# Nanobody substitutions at the surface of a DUF7669 domain

Target, a DUF7669 domain-containing protein from Gammaproteobacteria: MERKDKISDAIKRSFKSGERITTKTIITTVQGLYPEIPEGSILPSDFCDNHSNEDPFSGNYHIFNKVSRGIYIVL

Starting nanobody (VHH): QVQLVESGGGMVQPGGSLRLSCAASGFTVSDYFMSWVRRAPGKGPEWVSDISGGDGTTYYADSVKGRFTISRDNAKNTLYLQMNSLKPEDTALYYCVKTDKDYDGDSRSWGQGTQVTVSS

Modelled complex:
Amino acid sequence: MERKDKISDAIKRSFKSGERITTKTIITTVQGLYPEIPEGSILPSDFCDNHSNEDPFSGNYHIFNKVSRGIYIVL
Amino acid sequence: QVQLVESGGGMVQPGGSLRLSCAASGFTVSDYFMSWVRRAPGKGPEWVSDISGGDGTTYYADSVKGRFTISRDNAKNTLYLQMNSLKPEDTALYYCVKTDKDYDGDSRSWGQGTQVTVSS
């Protein structure tokens, strides 16, 4: 299971569509399910529909919309 | 301004070695979470390795463990990837990636990439 798949799985299992969550909550949730993933590798902007998600990262899941700095809505 | 310039790619035979370099300017490499990511033609990005800012803890994808070593030289402000026992599957464009550590500015910066081709 790729790192991007683990991040997507953790968010989908922990939150429902429409929930507003913070960067801190995303990191702690992902690490709670996948403690081997380092904090520095968990960037919610990599997984946004409405924020930069281009090569080399264009293959990541689109699981958020960015609302403001450090705040995301689960899609 | 942040710049990342990858170099050291080339053509090698299976079993060969290469050392990739990433010369950084506009920031101090040892302060940031740094990564190598690779992309084969027509495929999505594949994470290769990380080195954490500060303590320098290293992480590797299973496909490269025991063959690749990430390191940095703080005096030269340069990130390295030592690649040994290269396989055709390692053929890709390799990017050096800087992660911003400020959650309010969560973004990545990357260079142009350096091509590694492993072929007999």

The target site combines nonpolar side chains (Pro38, Leu43, Pro56, Phe57) with basic (Arg3, Lys66, Arg69) and acidic ones (Asp46, Asp55). The binder's framework covers target Pro56 and Phe57, while its CDR3 loop reaches target Lys66 and Arg69.

All structures and binding effects here are computed, not measured. Numbering is sequential along each chain, and residues belong to the binder unless assigned to the target. Each candidate is compared with its parent, the best design so far.

## CDR3 and the flanking loops

Candidate 1 has tyrosine in place of Phe33, asparagine in place of Tyr59, glutamate in place of Asp104 and proline in place of Gly105. Both original aromatics rest on target Pro38; Asp104 contacts target Arg69, which Gly105 grazes. The combination is predicted to be strongly affinity-reducing. No reliable complex emerges, leaving the cause open.

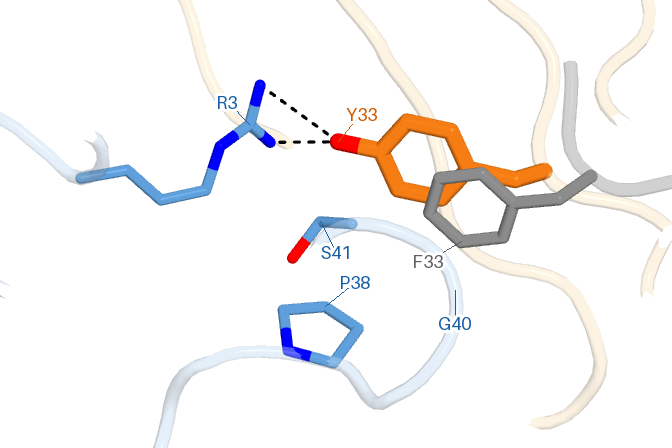
Tyrosine (orange) in place of Phe33 (gray), near target Pro38, Gly40 and Ser41 (blue). Throughout, dashed lines are the polar contacts of just the one model drawn; the text follows the consensus of the predictions, so the two can differ.

Candidate 2 has glutamate in place of both Asp104, which contacts target Arg69, and Asp106, which bonds to target Ser45 and Lys66. With these substitutions, the modelled association seems to deteriorate. The pose is uncertain, but charge is conserved, so side-chain length may matter at one or both positions.

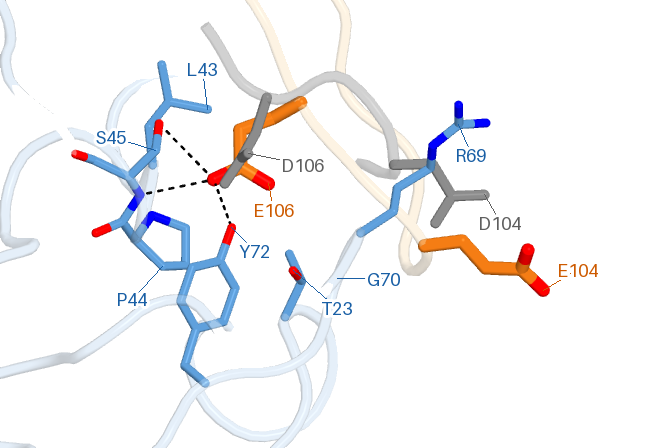
Glutamates in place of Asp104 and Asp106, near target Thr23, Ser45 and Arg69.

Candidate 3 has tryptophan in place of both Phe33 and Asp104, lysine in place of Thr99 and glutamine in place of Asp106. The original contacts include target Pro38, Arg69, Leu43 and Lys66, respectively. Predicted binding deteriorates sharply. There is no dependable pose, although losing two acids plausibly suits the basic patch poorly.

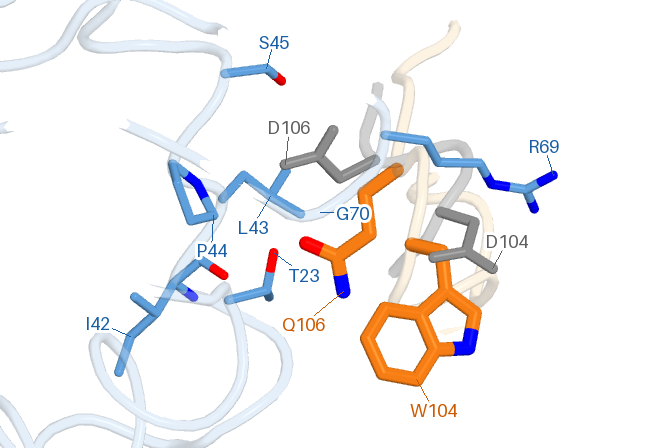
Tryptophan in place of Asp104 and glutamine in place of Asp106, near target Ser45 and Arg69.

Candidate 4 has serine in place of both Asp55 and Asp106, lysine in place of Thr57 and glutamate in place of Gly105. Only Asp106 has firm contacts beforehand, with target Ser45 and Lys66. For computed binding, the set is beneficial, and it becomes the parent. Glu105 forms salt bridges with target Lys66 and Arg69, Ser106 hydrogen-bonds to target Ser45 and Asp46, and positions 55 and 57 remain without stable contacts. The new charge pairing is a likely contributor, though it is not tested alone.

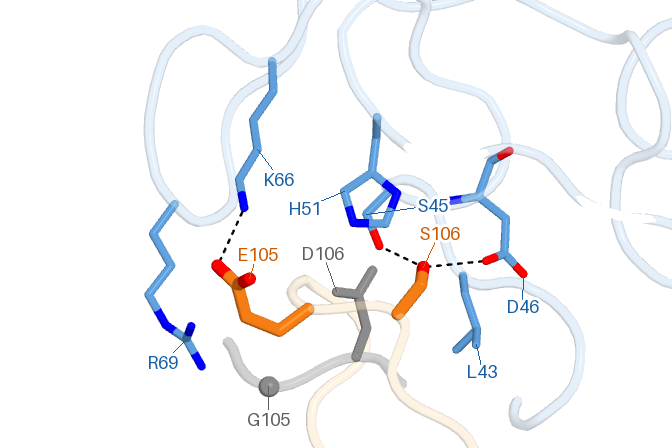
Glutamate in place of Gly105 and serine in place of Asp106, near target Ser45, Lys66 and Arg69, with the old binder overlaid on the new pose.

Candidate 5 has glutamate in place of Asp104, which now hydrogen-bonds to target Thr23, Lys66 and Tyr72, and aspartate in place of Ser106, the partner of target Ser45 and Asp46. The binder is expected to gain affinity over the parent, and both substitutions carry forward. Glu104 keeps the bonds to target Thr23 and Tyr72 and reaches the backbone of target Gly70, while Asp106 pairs with target Arg69. Longer reach and added negative charge may both help. The loss in candidate 2 may therefore reflect Glu106 or the different neighbouring residues.

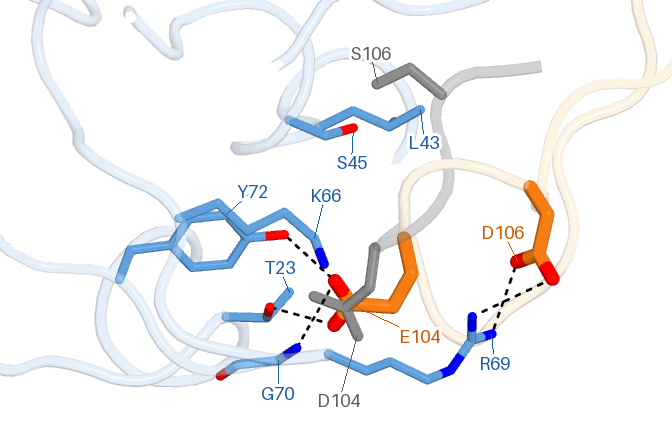
Glutamate in place of Asp104 and aspartate in place of Ser106, near target Thr23, Arg69, Gly70 and Tyr72.

## Around target Pro38, Lys66 and Arg69

Candidate 6 has asparagine in place of Phe33, which lies against target Pro38 and Gly40, and glycine in place of Asp106, which pairs with target Arg69. The change is predicted to be strongly affinity-reducing. The binder cannot be placed reliably; losing either the ring or the charge could be responsible.

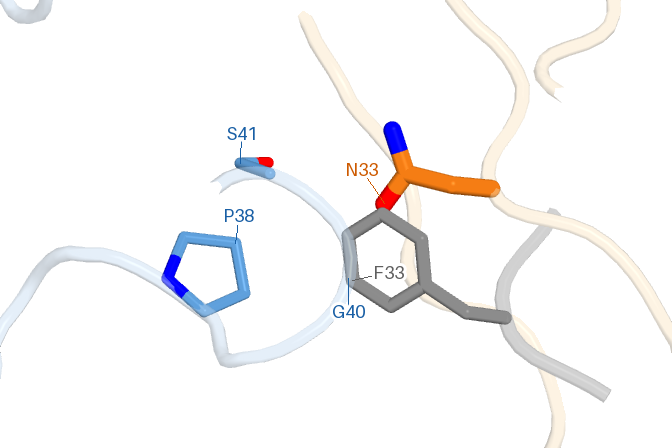
Asparagine in place of Phe33, near target Pro38, Gly40 and Ser41.

Candidate 7 has leucine in place of Tyr59, which covers target Pro38, and threonine in place of Glu105, which engages target His51, Lys66 and Arg69. The modelled association seems to deteriorate greatly. The geometry is unresolved, but threonine cannot form salt bridges, which may contribute.

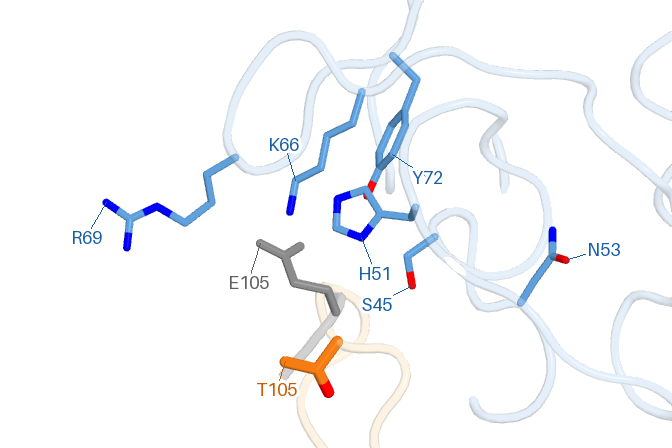
Threonine in place of Glu105, near target His51, Lys66 and Arg69.

Candidate 8 has aspartate in place of Glu104, which bonds to target Thr23, Gly70 and Tyr72, and glycine in place of Glu105, which bridges target Lys66 and Arg69. Predicted binding deteriorates markedly. Asp104 only skims the surface, Gly105 makes a backbone hydrogen bond to target Ser45, and Asp106 trades target Arg69 for target His51. The adjacent acids appear to work as a unit.

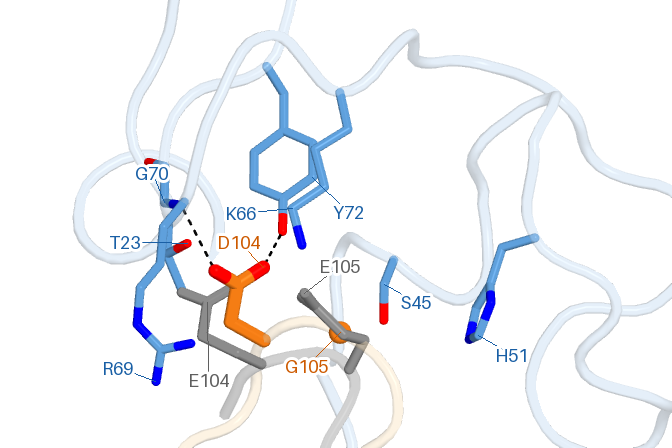
Aspartate in place of Glu104 and glycine in place of Glu105, near target Thr23, Lys66 and Arg69.

## Target Leu43 and the surrounding surface

Candidate 9 has isoleucine in place of Thr99, now only brushing target Gly40 and Leu43, and threonine in place of Asp102, which pairs with target Arg69. For computed binding, the pair is beneficial, and this candidate becomes the parent. Ile99 settles against target Leu43, whereas Thr102 gives up the salt bridge. Better nonpolar packing may outweigh that loss, especially as Glu105 and Asp106 still pair with target Arg69.

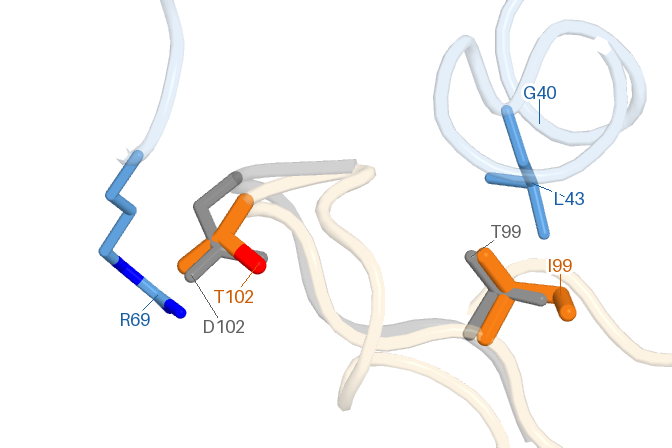
Isoleucine in place of Thr99 and threonine in place of Asp102, near target Gly40, Leu43 and Arg69.

Candidate 10 has isoleucine in place of Tyr59 and histidine in place of each of Tyr103, Glu105 and Arg108. Tyr59 covers target Pro38, Tyr103 lies across target Ile27, Glu39, Gly40 and Leu43, Glu105 bridges target Lys66 and Arg69, and Arg108 pairs with target Asp46. A large loss in affinity relative to the parent is expected. No trustworthy pose results, so lost charge pairing is only a plausible explanation.

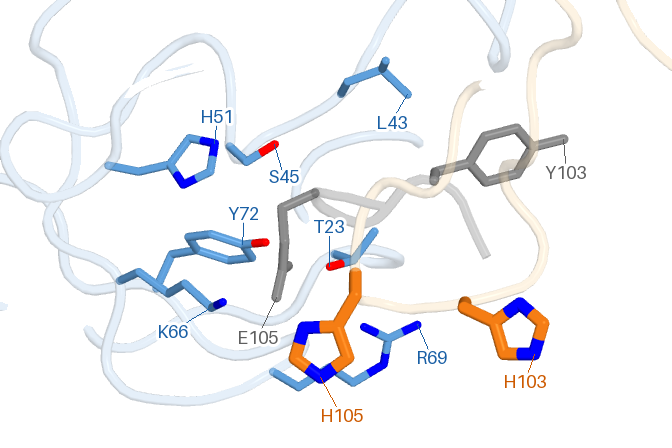
Histidines in place of Tyr103 and Glu105, overlaid on the parent's pose near target Leu43, Lys66 and Arg69.

Candidate 11 has valine in place of Tyr59, the contact to target Pro38, and tyrosine in place of Glu104, which bonds to target Thr23, Gly70 and Tyr72. The modelled association seems to deteriorate. Val59 still meets target Pro38, and Tyr104 contacts target Arg69 and Gly70, but the hydrogen bonds to target Thr23 and Tyr72 disappear, probably at some cost.

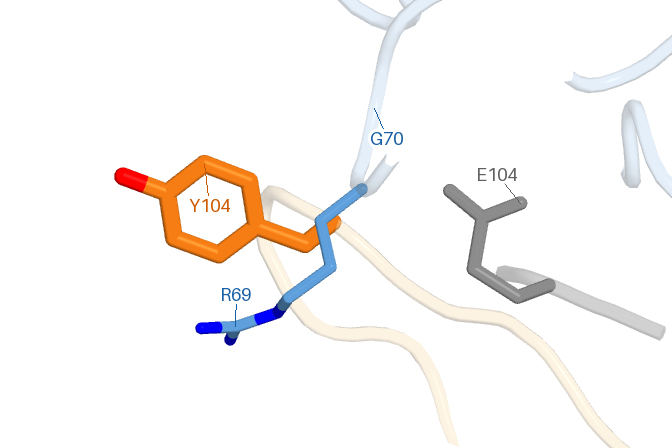
Tyrosine in place of Glu104, near target Arg69 and Gly70, with the parent overlaid on the new pose.

Candidate 12 has tyrosine in place of Asp50 and asparagine in place of Asp106, which pair with target Arg3 and Arg69, respectively. Predicted binding deteriorates severely. Tyr50 leans on target Pro38 and Ser41, while Asn106 finds no stable partner. The added packing apparently cannot replace the salt bridges.

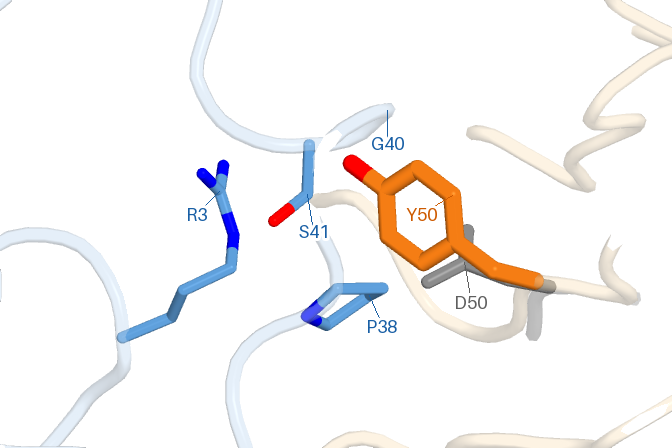
Tyrosine in place of Asp50, near target Arg3, Pro38 and Ser41.

## CDR3 from target Phe57 to Thr23

Candidate 13 has phenylalanine in place of Asp106, the partner of target Arg69, and glycine in place of Arg108, which pairs with target Asp46 and lies along target Leu43 and Phe57. The combination is predicted to be strongly affinity-reducing. Its pose is undetermined, but neither replacement can pair charges, a likely penalty.

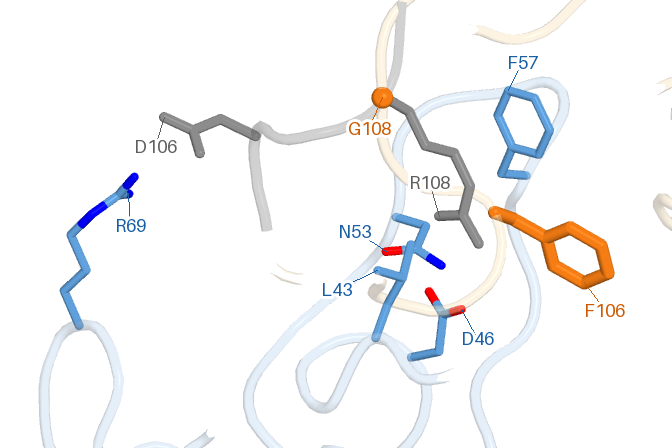
Phenylalanine in place of Asp106 and glycine in place of Arg108, overlaid on the parent's pose near target Asp46, Phe57 and Arg69.

Candidate 14 has methionine in place of Ile99 and tryptophan in place of Arg108. Both originals touch target Leu43, and Arg108 also engages target Asp46 and Phe57. The modelled association seems to deteriorate greatly. Without a reliable complex, crowding and lost charge cannot be told apart.

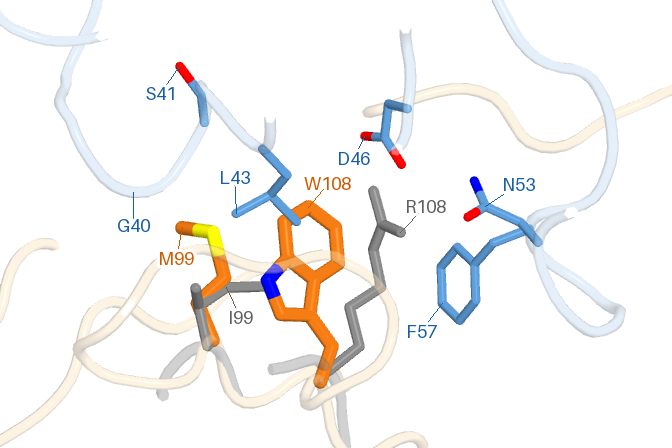
Methionine in place of Ile99 and tryptophan in place of Arg108, overlaid on the parent's pose near target Leu43, Asp46 and Phe57.

Candidate 15 has aspartate in place of both Tyr103, which spans target Ile27, Glu39, Gly40 and Leu43, and Glu104, which bonds to target Thr23, Gly70 and Tyr72. Predicted binding deteriorates. Asp103 makes only a backbone hydrogen bond to target Thr23, and Asp104 forms a salt bridge with target Arg69 but loses target Thr23 and Tyr72. Extra charge seems a poor exchange for ring packing and reach.

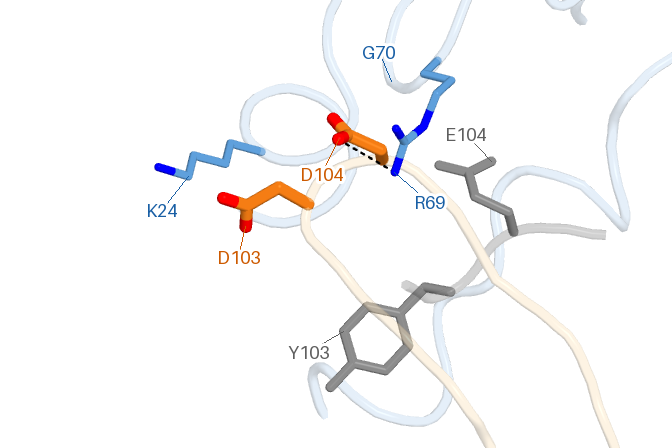
Aspartates in place of Tyr103 and Glu104, near target Lys24, Arg69 and Gly70, with the parent overlaid on the new pose.

Candidate 16 has tryptophan in place of Tyr59, phenylalanine in place of Tyr103, glycine in place of Asp106 and threonine in place of Ser107. In that order, the originals cover target Pro38, hydrogen-bond to target Glu39, pair with target Arg69 and graze target Leu43. For computed binding, the set is very harmful. Trp59 adds a bond to the backbone of target Glu36, but Phe103 and Thr107 lack stable contacts, Gly106 makes only faint ones, and Glu104 loses its side-chain hydrogen bonds. Removing the Tyr103 hydroxyl or the Asp106 side chain may unsettle the loop.

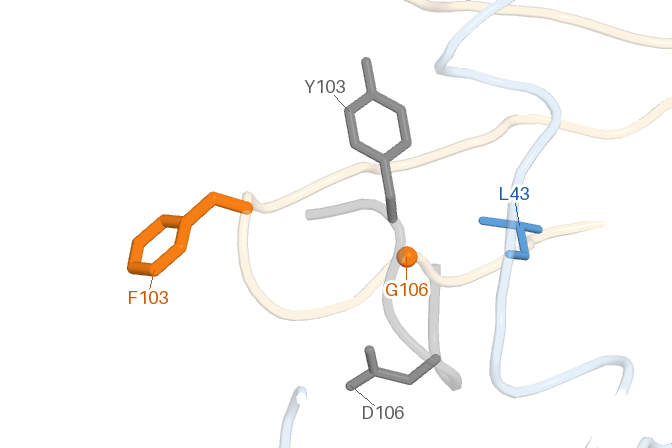
Phenylalanine in place of Tyr103 and glycine in place of Asp106, near target Leu43, with the parent overlaid on the new pose.

## The whole interface

Candidate 9 is the best design, with a confidently modelled interface and predicted binding far better than at the start.

Its sequence: QVQLVESGGGMVQPGGSLRLSCAASGFTVSDYFMSWVRRAPGKGPEWVSDISGGSGKTYYADSVKGRFTISRDNAKNTLYLQMNSLKPEDTALYYCVKIDKTYEEDSRSWGQGTQVTVSS

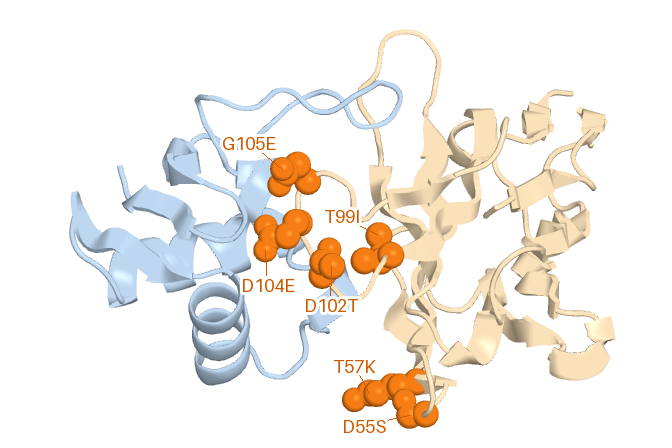
The final complex, with the target pale blue, the binder pale orange and side chains that differ from the start as orange spheres.

The predictions favor an acidic CDR3 segment: Glu104 to hydrogen-bond with target Thr23, Gly70 and Tyr72, Glu105 to bridge target Lys66 and Arg69, and Asp106 to pair with target Arg69. They also favor nonpolar Ile99 and aromatic Tyr103 against target Leu43, Arg108 opposite target Asp46, and Asp50 opposite target Arg3. Phe33 and Tyr59 cover target Pro38, while the unvaried Val37, Pro45, Tyr95, Val97 and Trp110 enclose target Pro56 and Phe57.

Because every candidate combines substitutions, these positional preferences remain inferences. The predictions disfavor combinations that shorten Glu104 or make it aromatic, neutralize positions 50, 105 or 106 in this design, or replace Phe33, Tyr59, Tyr103 or Arg108.